Design review: a minibinder against a DUF5615 domain-containing protein

The surface covered by this 88-residue helical minibinder consisted mainly of a largely hydrophobic target helix and nearby loops, with acidic side chains at its edges. The target was a DUF5615 domain-containing protein from Acidobacteriota. All structures and outcomes here were computed with a structural model, and none was verified by measurement.

Target sequence: MNIRFQADNDLKFGIVKAVRRREPAIAFASAQEAGLEGISDPDLLDRAASENRILVSHDRRTMLEHFRAHLAAGKSSPGVLIVSQGAPIGLVAEAIVYIWSLADPQELRNQAYYLPSLSRHVFAR

Starting binder: QLSVKEVTKELRQAFEDAKKESKGDKKKIRQAMRQAIKELAKKNSTLGKIRKALGGDSDSPLIHILLIFKASEDEDELERAYREFLRQ

This is the structural model for those sequences.
Amino acid sequence: MNIRFQADNDLKFGIVKAVRRREPAIAFASAQEAGLEGISDPDLLDRAASENRILVSHDRRTMLEHFRAHLAAGKSSPGVLIVSQGAPIGLVAEAIVYIWSLADPQELRNQAYYLPSLSRHVFAR
Amino acid sequence: QLSVKEVTKELRQAFEDAKKESKGDKKKIRQAMRQAIKELAKKNSTLGKIRKALGGDSDSPLIHILLIFKASEDEDELERAYREFLRQ
């Protein structure tokens, strides 16, 4: 039951590097390594879900709109993490390591959370 | 009564100890952290209130840990982070 992560194209690579340095056992794919150049948000959500990876993104507006559509289409997801652009990289990386170490995957399934606050995103009706 | 700074320090130490003792077994780490939060909640009234509101023994330790770290060792920030979490 290991949680796995996928960075989208906009996520600062420094976050991926900091997570890997703190805990090498974490499977955190960078966008470049996954070949995500030019991928649409809906296709990225589908791919992350098929690979059982939590999608990590800076893009709170567009990504969350597409995530809502993904769920409304009856698809599932391991979850989405939205990282503030201004958040210190070390704090974000530490939070991801704690999520990897302590979270039950069911707590994150089909949910979107903000980091570092861990606020759950509530979709408007 | 421990300050949020002292709680944060103890919690980080408990996490490192749990990792070492459990050899990375996440279920054992989670259990150790739940116990550590329970003990620290007796020593800091704000954490005690948070733990009670989140359901005590049945709660996930993750939420407590991240709220504490977001507070940056400041009691008022811990209270504020908790209130923001409940508002969602």

At the start, the binder's fourth helix laid Leu62, Ile65, Leu66 and Phe69 over the patch around target Tyr98 and Leu118. Its first and second helices met the target from Glu94 to Leu102, and its tail reached the loop at target Ser119. Below, residues belong to the binder unless marked as the target's. Each design was made from, and compared with, the best one so far, called the baseline.

1. With tyrosine in place of Phe85, predicted binding came out stronger than for the starting design. Both rings, on the fifth helix, only grazed target Leu118, but tyrosine also brushed target Ser117 and Ser119, while Lys70 lost its contact with target Ser117. The hydroxyl may have suited this serine-rich loop, though such light contacts explain little. The edit was kept.

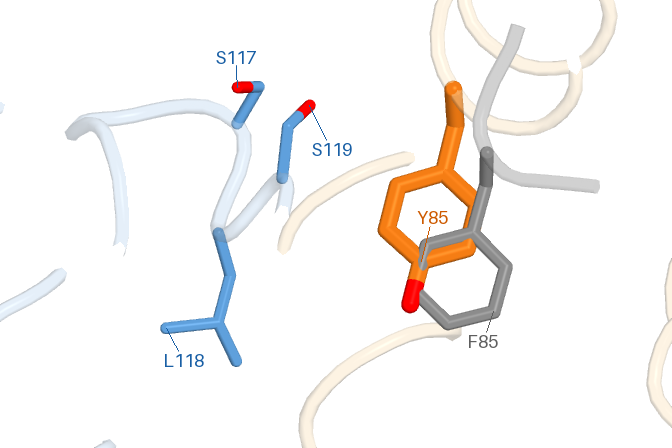
Tyrosine (orange) in place of Phe85 (gray), with target Ser117, Leu118 and Ser119 (blue). The close-ups each come from a single predicted structure, whose polar contacts are dashed; the text follows the consensus of the predictions, so the two can differ.

2. In the design with leucine in place of Phe15, the modelled interaction was greatly weakened. From the first helix, phenylalanine had rested against target Tyr98 and Ser101. Leucine reached only the tyrosine, and Ile29 came away from target Leu102. The smaller side chain probably could not cover this surface as the flat ring had. Phe15 stayed.

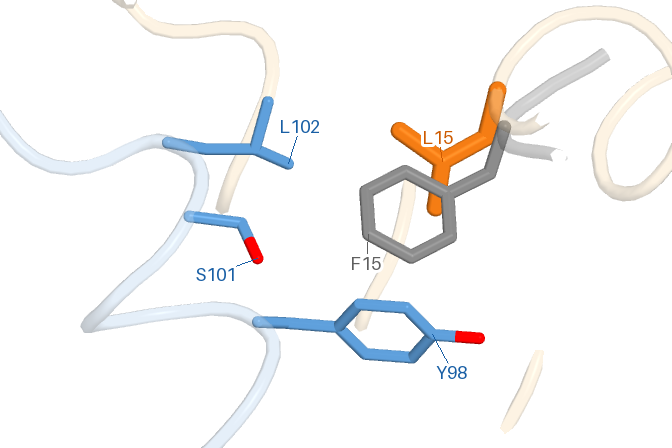
Leucine in place of Phe15, with target Tyr98, Ser101 and Leu102.

3. With isoleucine in place of Arg12 and glycine in place of Phe15, predicted affinity fell sharply. The binder could not be placed reliably on the target. The edits removed both the charge that paired with target Glu94 and the ring that lay on target Tyr98 and Ser101, and glycine may also have loosened the first helix. Their effects could not be separated, and neither was kept.

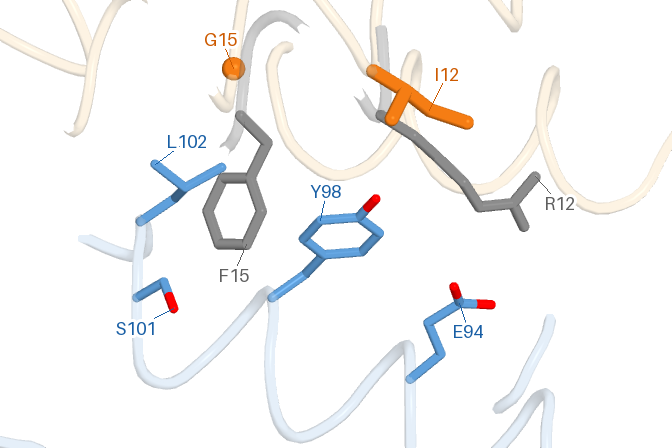
Isoleucine in place of Arg12 and glycine in place of Phe15, with target Glu94, Tyr98 and Ser101.

4. Threonine in place of Leu67 underperformed the baseline in predicted binding. The fourth-helix leucine had made no consistent target contact. Threonine touched target Ala95, but Gln88 lost its hydrogen bond to target Ser119. A polar, beta-branched residue may have unsettled the helix or its packing, and Leu67 stayed.

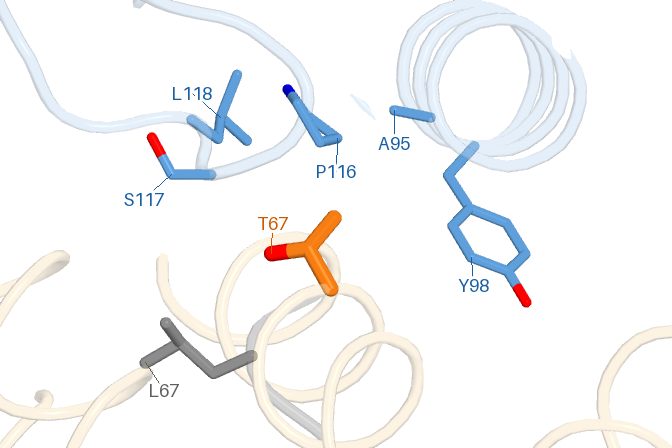
Threonine in place of Leu67, with target Ala95, Tyr98 and Leu118.

5. With lysine in place of Leu62, predicted affinity sank below the baseline. Leucine had nestled against target Tyr98, Ile99 and Leu118, whereas lysine found no lasting partner. Arg30 also lost its hydrogen bond to the backbone of target Leu102. This hydrophobic patch probably offered nothing to offset the cost of burying a charge, and the edit was dropped.

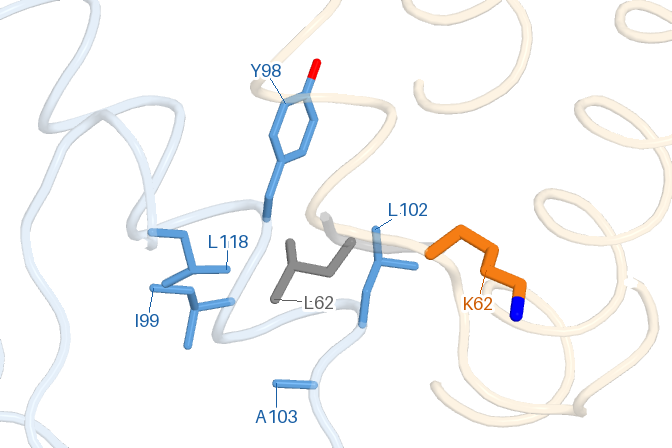
Lysine in place of Leu62, with target Tyr98, Ile99 and Leu118.

6. With glutamate in place of Phe15, computed binding came out far weaker than for the baseline. Glutamate still lay against target Tyr98 and even hydrogen-bonded to it, but lost contact with target Ser101. The polar bond apparently could not make up for a broad nonpolar ring, and Phe15 was retained.

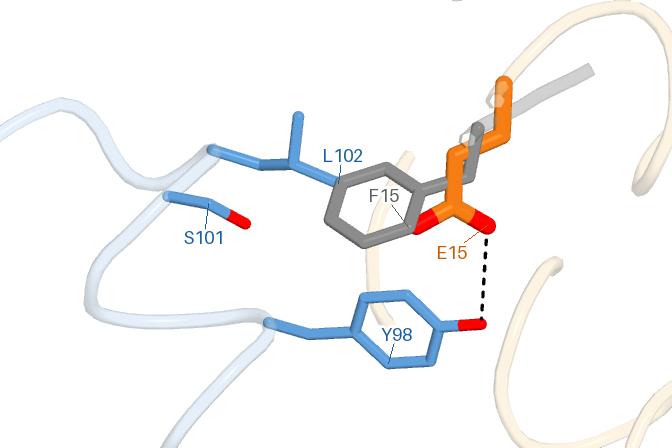
Glutamate in place of Phe15, with target Tyr98, Ser101 and Leu102.

7. In the design with isoleucine in place of Lys26, the predicted interaction was severely weakened. From the second helix, lysine had hydrogen-bonded to the backbone of target Trp100 and leaned on target Ser101. This is near the end of a target helix, where exposed carbonyls tend to favor a positive charge. Isoleucine could offer them nothing, which may be why no dependable binding arrangement emerged. The edit was discarded.

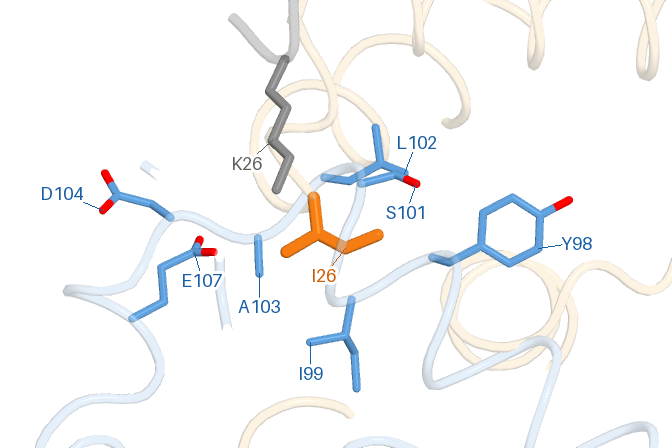
Isoleucine in place of Lys26, overlaid on the earlier design's pose, with target Ser101, Leu102 and Ala103.

8. With tyrosine in place of Lys26, modelled affinity fell steeply. Again the position of the binder was left uncertain. Tyrosine can donate a hydrogen bond, so the result suggested that lysine's charge or slender, flexible reach also mattered near target Trp100. Lys26 stayed.

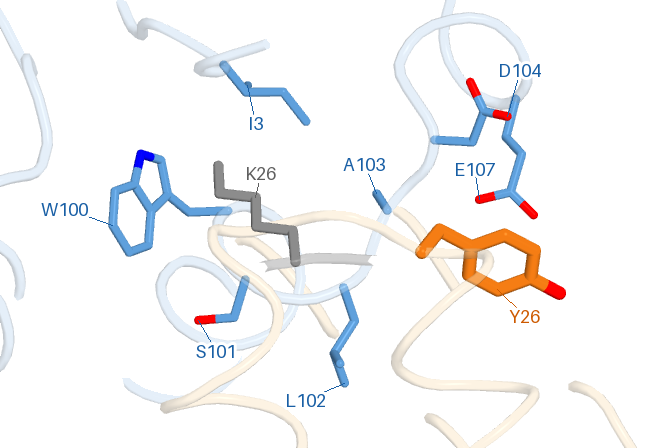
Tyrosine in place of Lys26, overlaid on the earlier design's pose, with target Ile3, Trp100 and Ser101.

9. Glutamate in place of Gln88 trailed the baseline in predicted binding. The terminal glutamine had lain against target Ser119 and hydrogen-bonded to it, while glutamate only skimmed target Arg120 and Val122. Losing the amide's donor group may have cost that bond, and no salt bridge to the arginine replaced it. The edit was dropped.

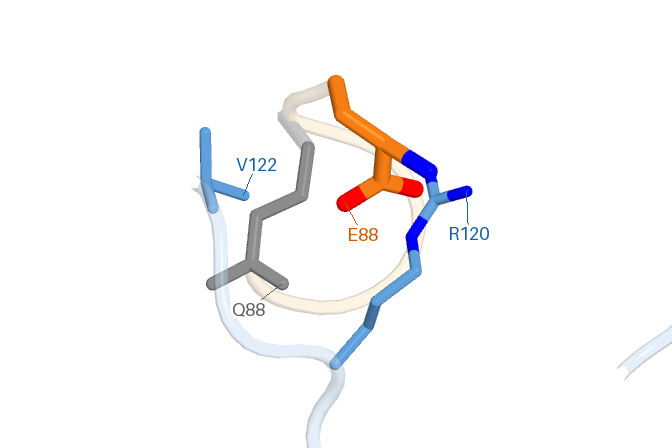
Glutamate in place of Gln88, with the old binder overlaid on the new pose beside target Arg120 and Val122.

10. With asparagine in place of Ser60 and phenylalanine in place of Leu62, expected affinity sank below the baseline. Asn60 hydrogen-bonded to target Glu107, which serine had scarcely reached, and Lys26 gained contact with target Met1. Phe62 met target Ile99 and Ala103 but gave up leucine's contacts with target Tyr98 and Leu118. The ring may have fitted poorly, although neither fourth-helix edit was tested alone. Both were discarded.

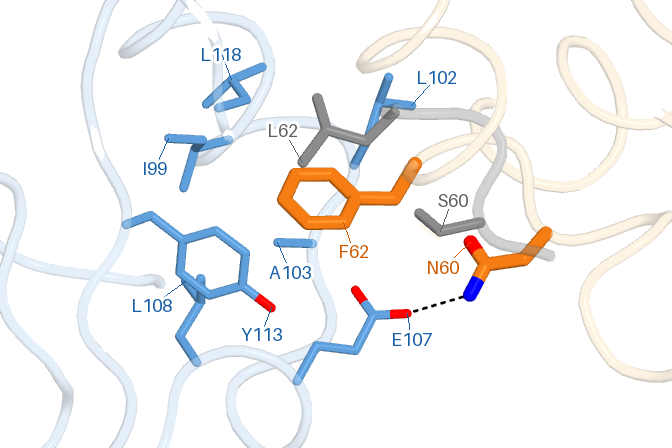
Asparagine in place of Ser60 and phenylalanine in place of Leu62, with target Ile99, Ala103 and Glu107.

11. With leucine in place of Ser60, predicted binding came out stronger than for the baseline. Where serine had only grazed target Glu107, leucine packed against target Glu107 and Tyr113, and its backbone hydrogen-bonded to the glutamate. Ser58 also bonded to that glutamate, and Asp59 settled against target Leu102 and Ala103. These gains around the start of the fourth helix apparently outweighed losing the Arg12 salt bridge to target Glu94 and the Gln88 bond to target Ser119. Leu60 was carried forward.

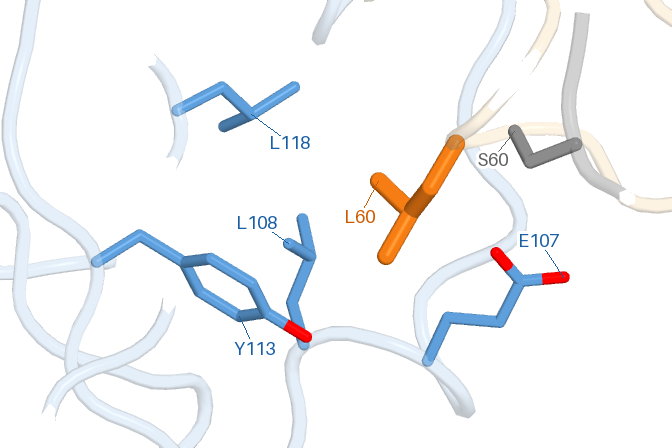
Leucine in place of Ser60, with target Glu107, Leu108 and Tyr113.

12. In the design with tyrosine in place of Phe15 and histidine in place of Arg30, the computed interaction was greatly weakened. Phe15 had by now covered target Val97, Tyr98, Ser101 and Leu102. Tyrosine lost the valine and added a hydrogen bond to the serine. On the second helix, histidine hardly reached target Leu102, which arginine had held by packing and a backbone hydrogen bond. The Arg12 salt bridge and Gln88 bond returned without rescuing the design. This comparison alone could not assign the loss to either edit, and neither was kept.

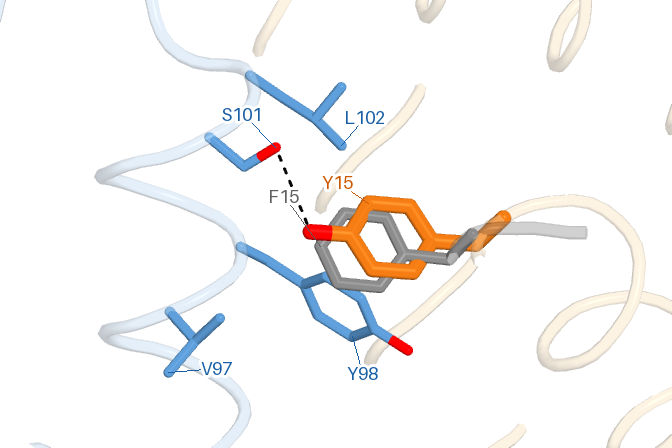
Tyrosine in place of Phe15, with target Val97, Tyr98, Ser101 and Leu102.

13. With valine in place of Lys70, predicted affinity rose. The fourth-helix lysine had lain against target Leu91 and Glu94, forming a salt bridge with the latter. Valine kept both packing contacts, and Arg12 took over the salt bridge. A compact nonpolar residue probably suited the neighboring target leucine while freeing the glutamate for arginine. Val70 joined the baseline.

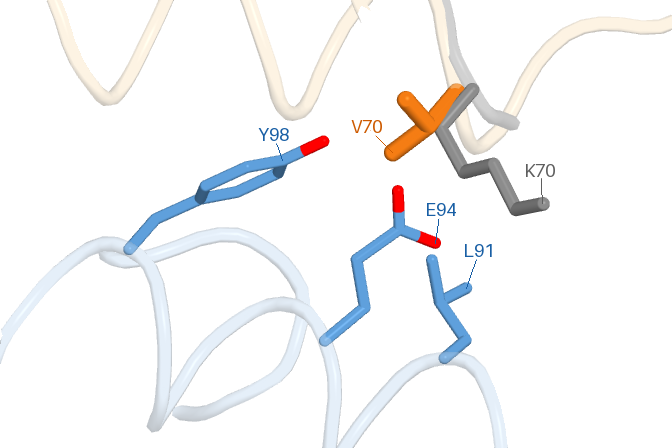
Valine in place of Lys70, with target Leu91, Glu94 and Tyr98.

14. Isoleucine in place of Leu62 roughly matched the baseline in predicted binding. By this stage Leu62 rested only on target Leu102, and isoleucine touched it more lightly. The backbone hydrogen bonds from Asp59 and Leu60 to target Glu107 disappeared at no evident cost. Position 62 seemed to have become peripheral enough to tolerate a similar aliphatic residue. Leu62 stayed.

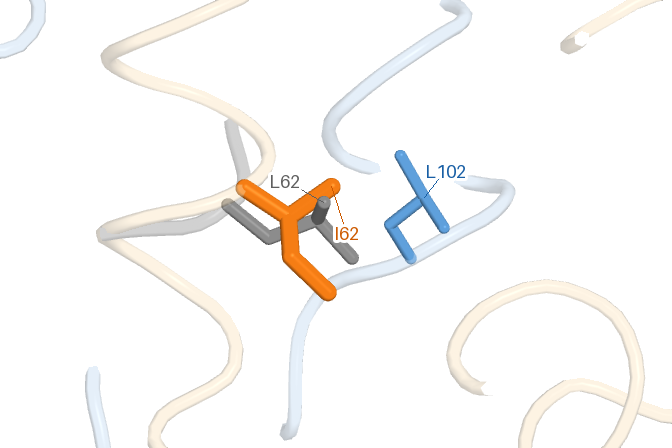
Isoleucine in place of Leu62, with target Leu102.

15. With threonine in place of Lys19, expected affinity stayed about level with the baseline. The first-helix lysine had formed a salt bridge with target Glu23, and threonine made no persistent contact. Exposed ion pairs often contribute little because water competes for both partners, which may have applied here. The edit was not adopted.

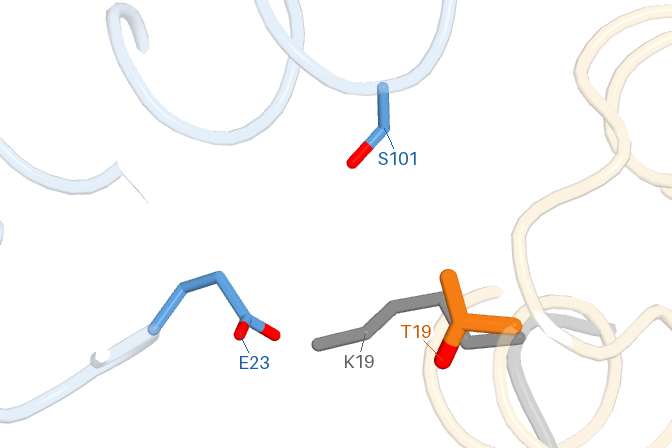
Threonine in place of Lys19, with target Glu23 and Ser101.

16. With asparagine in place of His64, modelled binding came out about equal to the baseline. The fourth-helix histidine had leaned on target Leu118 and bonded to its backbone. Asparagine bonded to the backbones of target Ser117 and Leu118 without that packing. Leu67 also left target Leu118, while Leu60 gained target Leu108 and Tyr85 gained target Ser119. Gains and losses may have cancelled, and the baseline was unchanged.

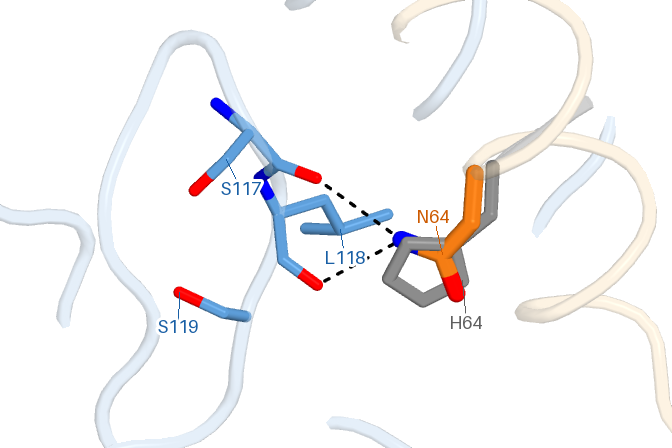
Asparagine in place of His64, with target Ser117, Leu118 and Ser119.

17. In the design with serine in place of Asp59, the predicted interaction was strengthened. At the start of the fourth helix, aspartate had put a negative charge close to target Asp104 and Glu107. Serine preserved its contact with target Ala103 and its hydrogen bonds, then added packing against target Asp104 and a side-chain bond to target Glu107. Leu60 gained target Leu108 as Leu62 left target Leu102. Trading repulsion for a hydrogen bond was the likely benefit, and Ser59 was kept.

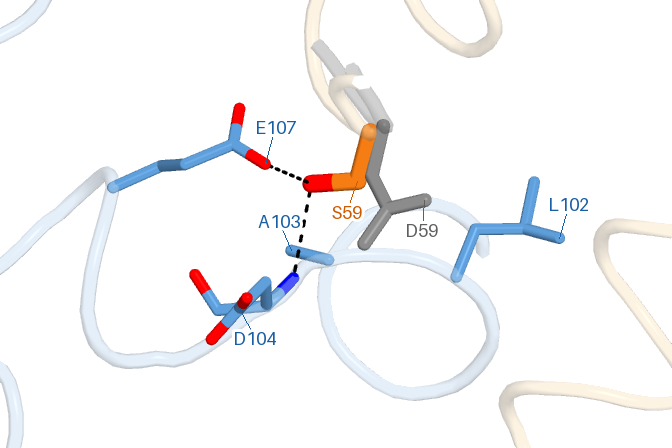
Serine in place of Asp59, with target Ala103, Asp104 and Glu107.

18. With alanine in place of His64 and serine in place of Ala71, computed affinity rose. Alanine gave up histidine's hydrogen bond and only brushed target Leu118. Farther along the fourth helix, Ser71 firmed up a faint contact with target Leu91. Val70 gained target Tyr98, Glu84 gained target Ser117 and Tyr85 gained target Leu118, while Gln88 left target Ser119. The helices may have seated more closely, but neither edit could be credited alone. Both were carried forward.

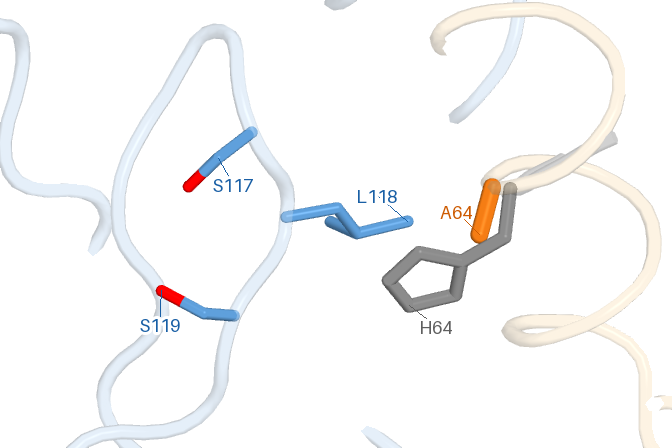
Alanine in place of His64, with target Ser117, Leu118 and Ser119.

19. Histidine in place of Arg30 performed about as well as the baseline in predicted binding. Arginine's packing and backbone bond at target Leu102 again dwindled to a light touch, while Tyr85 gained target Ser119 and Val70 lost target Tyr98. This tolerance pointed to Tyr15 as the likelier cause of the loss in design 12, although the baseline had changed in between. Arg30 stayed.

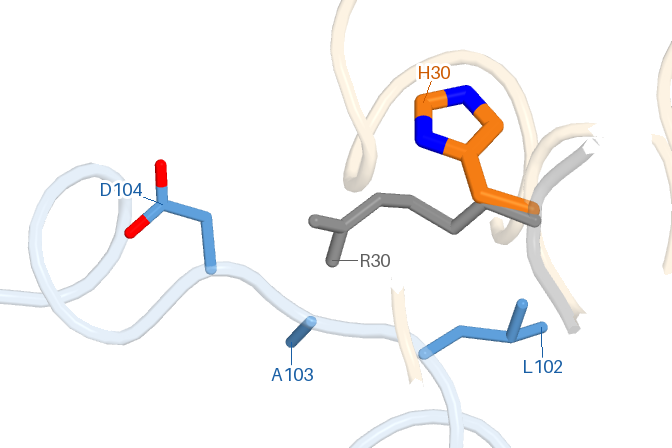
Histidine in place of Arg30, with target Leu102, Ala103 and Asp104.

Design 18 was the best overall, carrying Ser59, Leu60, Ala64, Val70, Ser71 and Tyr85. Its predicted binding was far better than the starting design's, and its interface was modelled with confidence.

Final binder: QLSVKEVTKELRQAFEDAKKESKGDKKKIRQAMRQAIKELAKKNSTLGKIRKALGGDSSLPLIAILLIFVSSEDEDELERAYREYLRQ

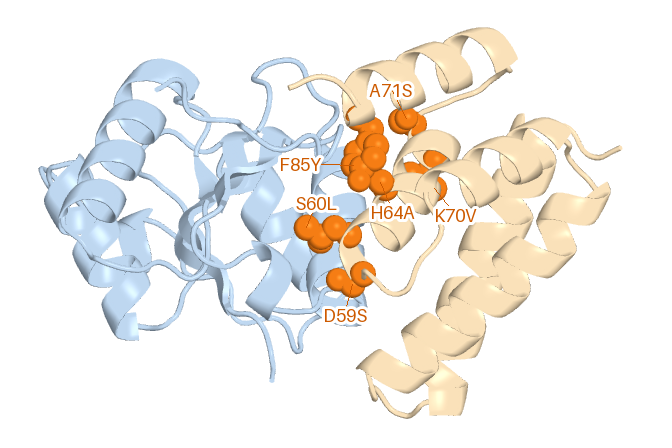
The whole final complex, with the target pale blue, the binder pale orange and the side chains that differ from the start as orange spheres.

The predictions favored an aliphatic face on the fourth helix over target Ala95, Tyr98, Ile99, Leu102 and Leu118. In the final design Ile63, Leu66 and Leu67 supplied it, with Ile63 holding the contacts first made by Leu62, which suggested that the helix had shifted. Lysine at 62 and threonine at 67 were both disfavored. At one end of this face, the preference was for neutral serine over aspartate at 59, beside target Asp104 and Glu107, and for leucine at 60, against target Leu108 and Tyr113. At the other it was for valine at 70, with Arg12 pairing with target Glu94. Ala64 and Ser71 were favored as a pair, and Tyr85 and Gln88 were preferred along the target loop around Ser119.

The largest predicted losses all involved Phe15 or Lys26. The predictions therefore favored keeping a nonpolar aromatic ring at 15, against target Tyr98 and Ser101, and a flexible, positively charged donor at 26, by the backbone at the end of the target helix. They argued against smaller or acidic residues at 15, probably tyrosine there as well, and isoleucine or tyrosine at 26. Lys19 and Arg30 appeared more replaceable, despite their polar bonds to the target.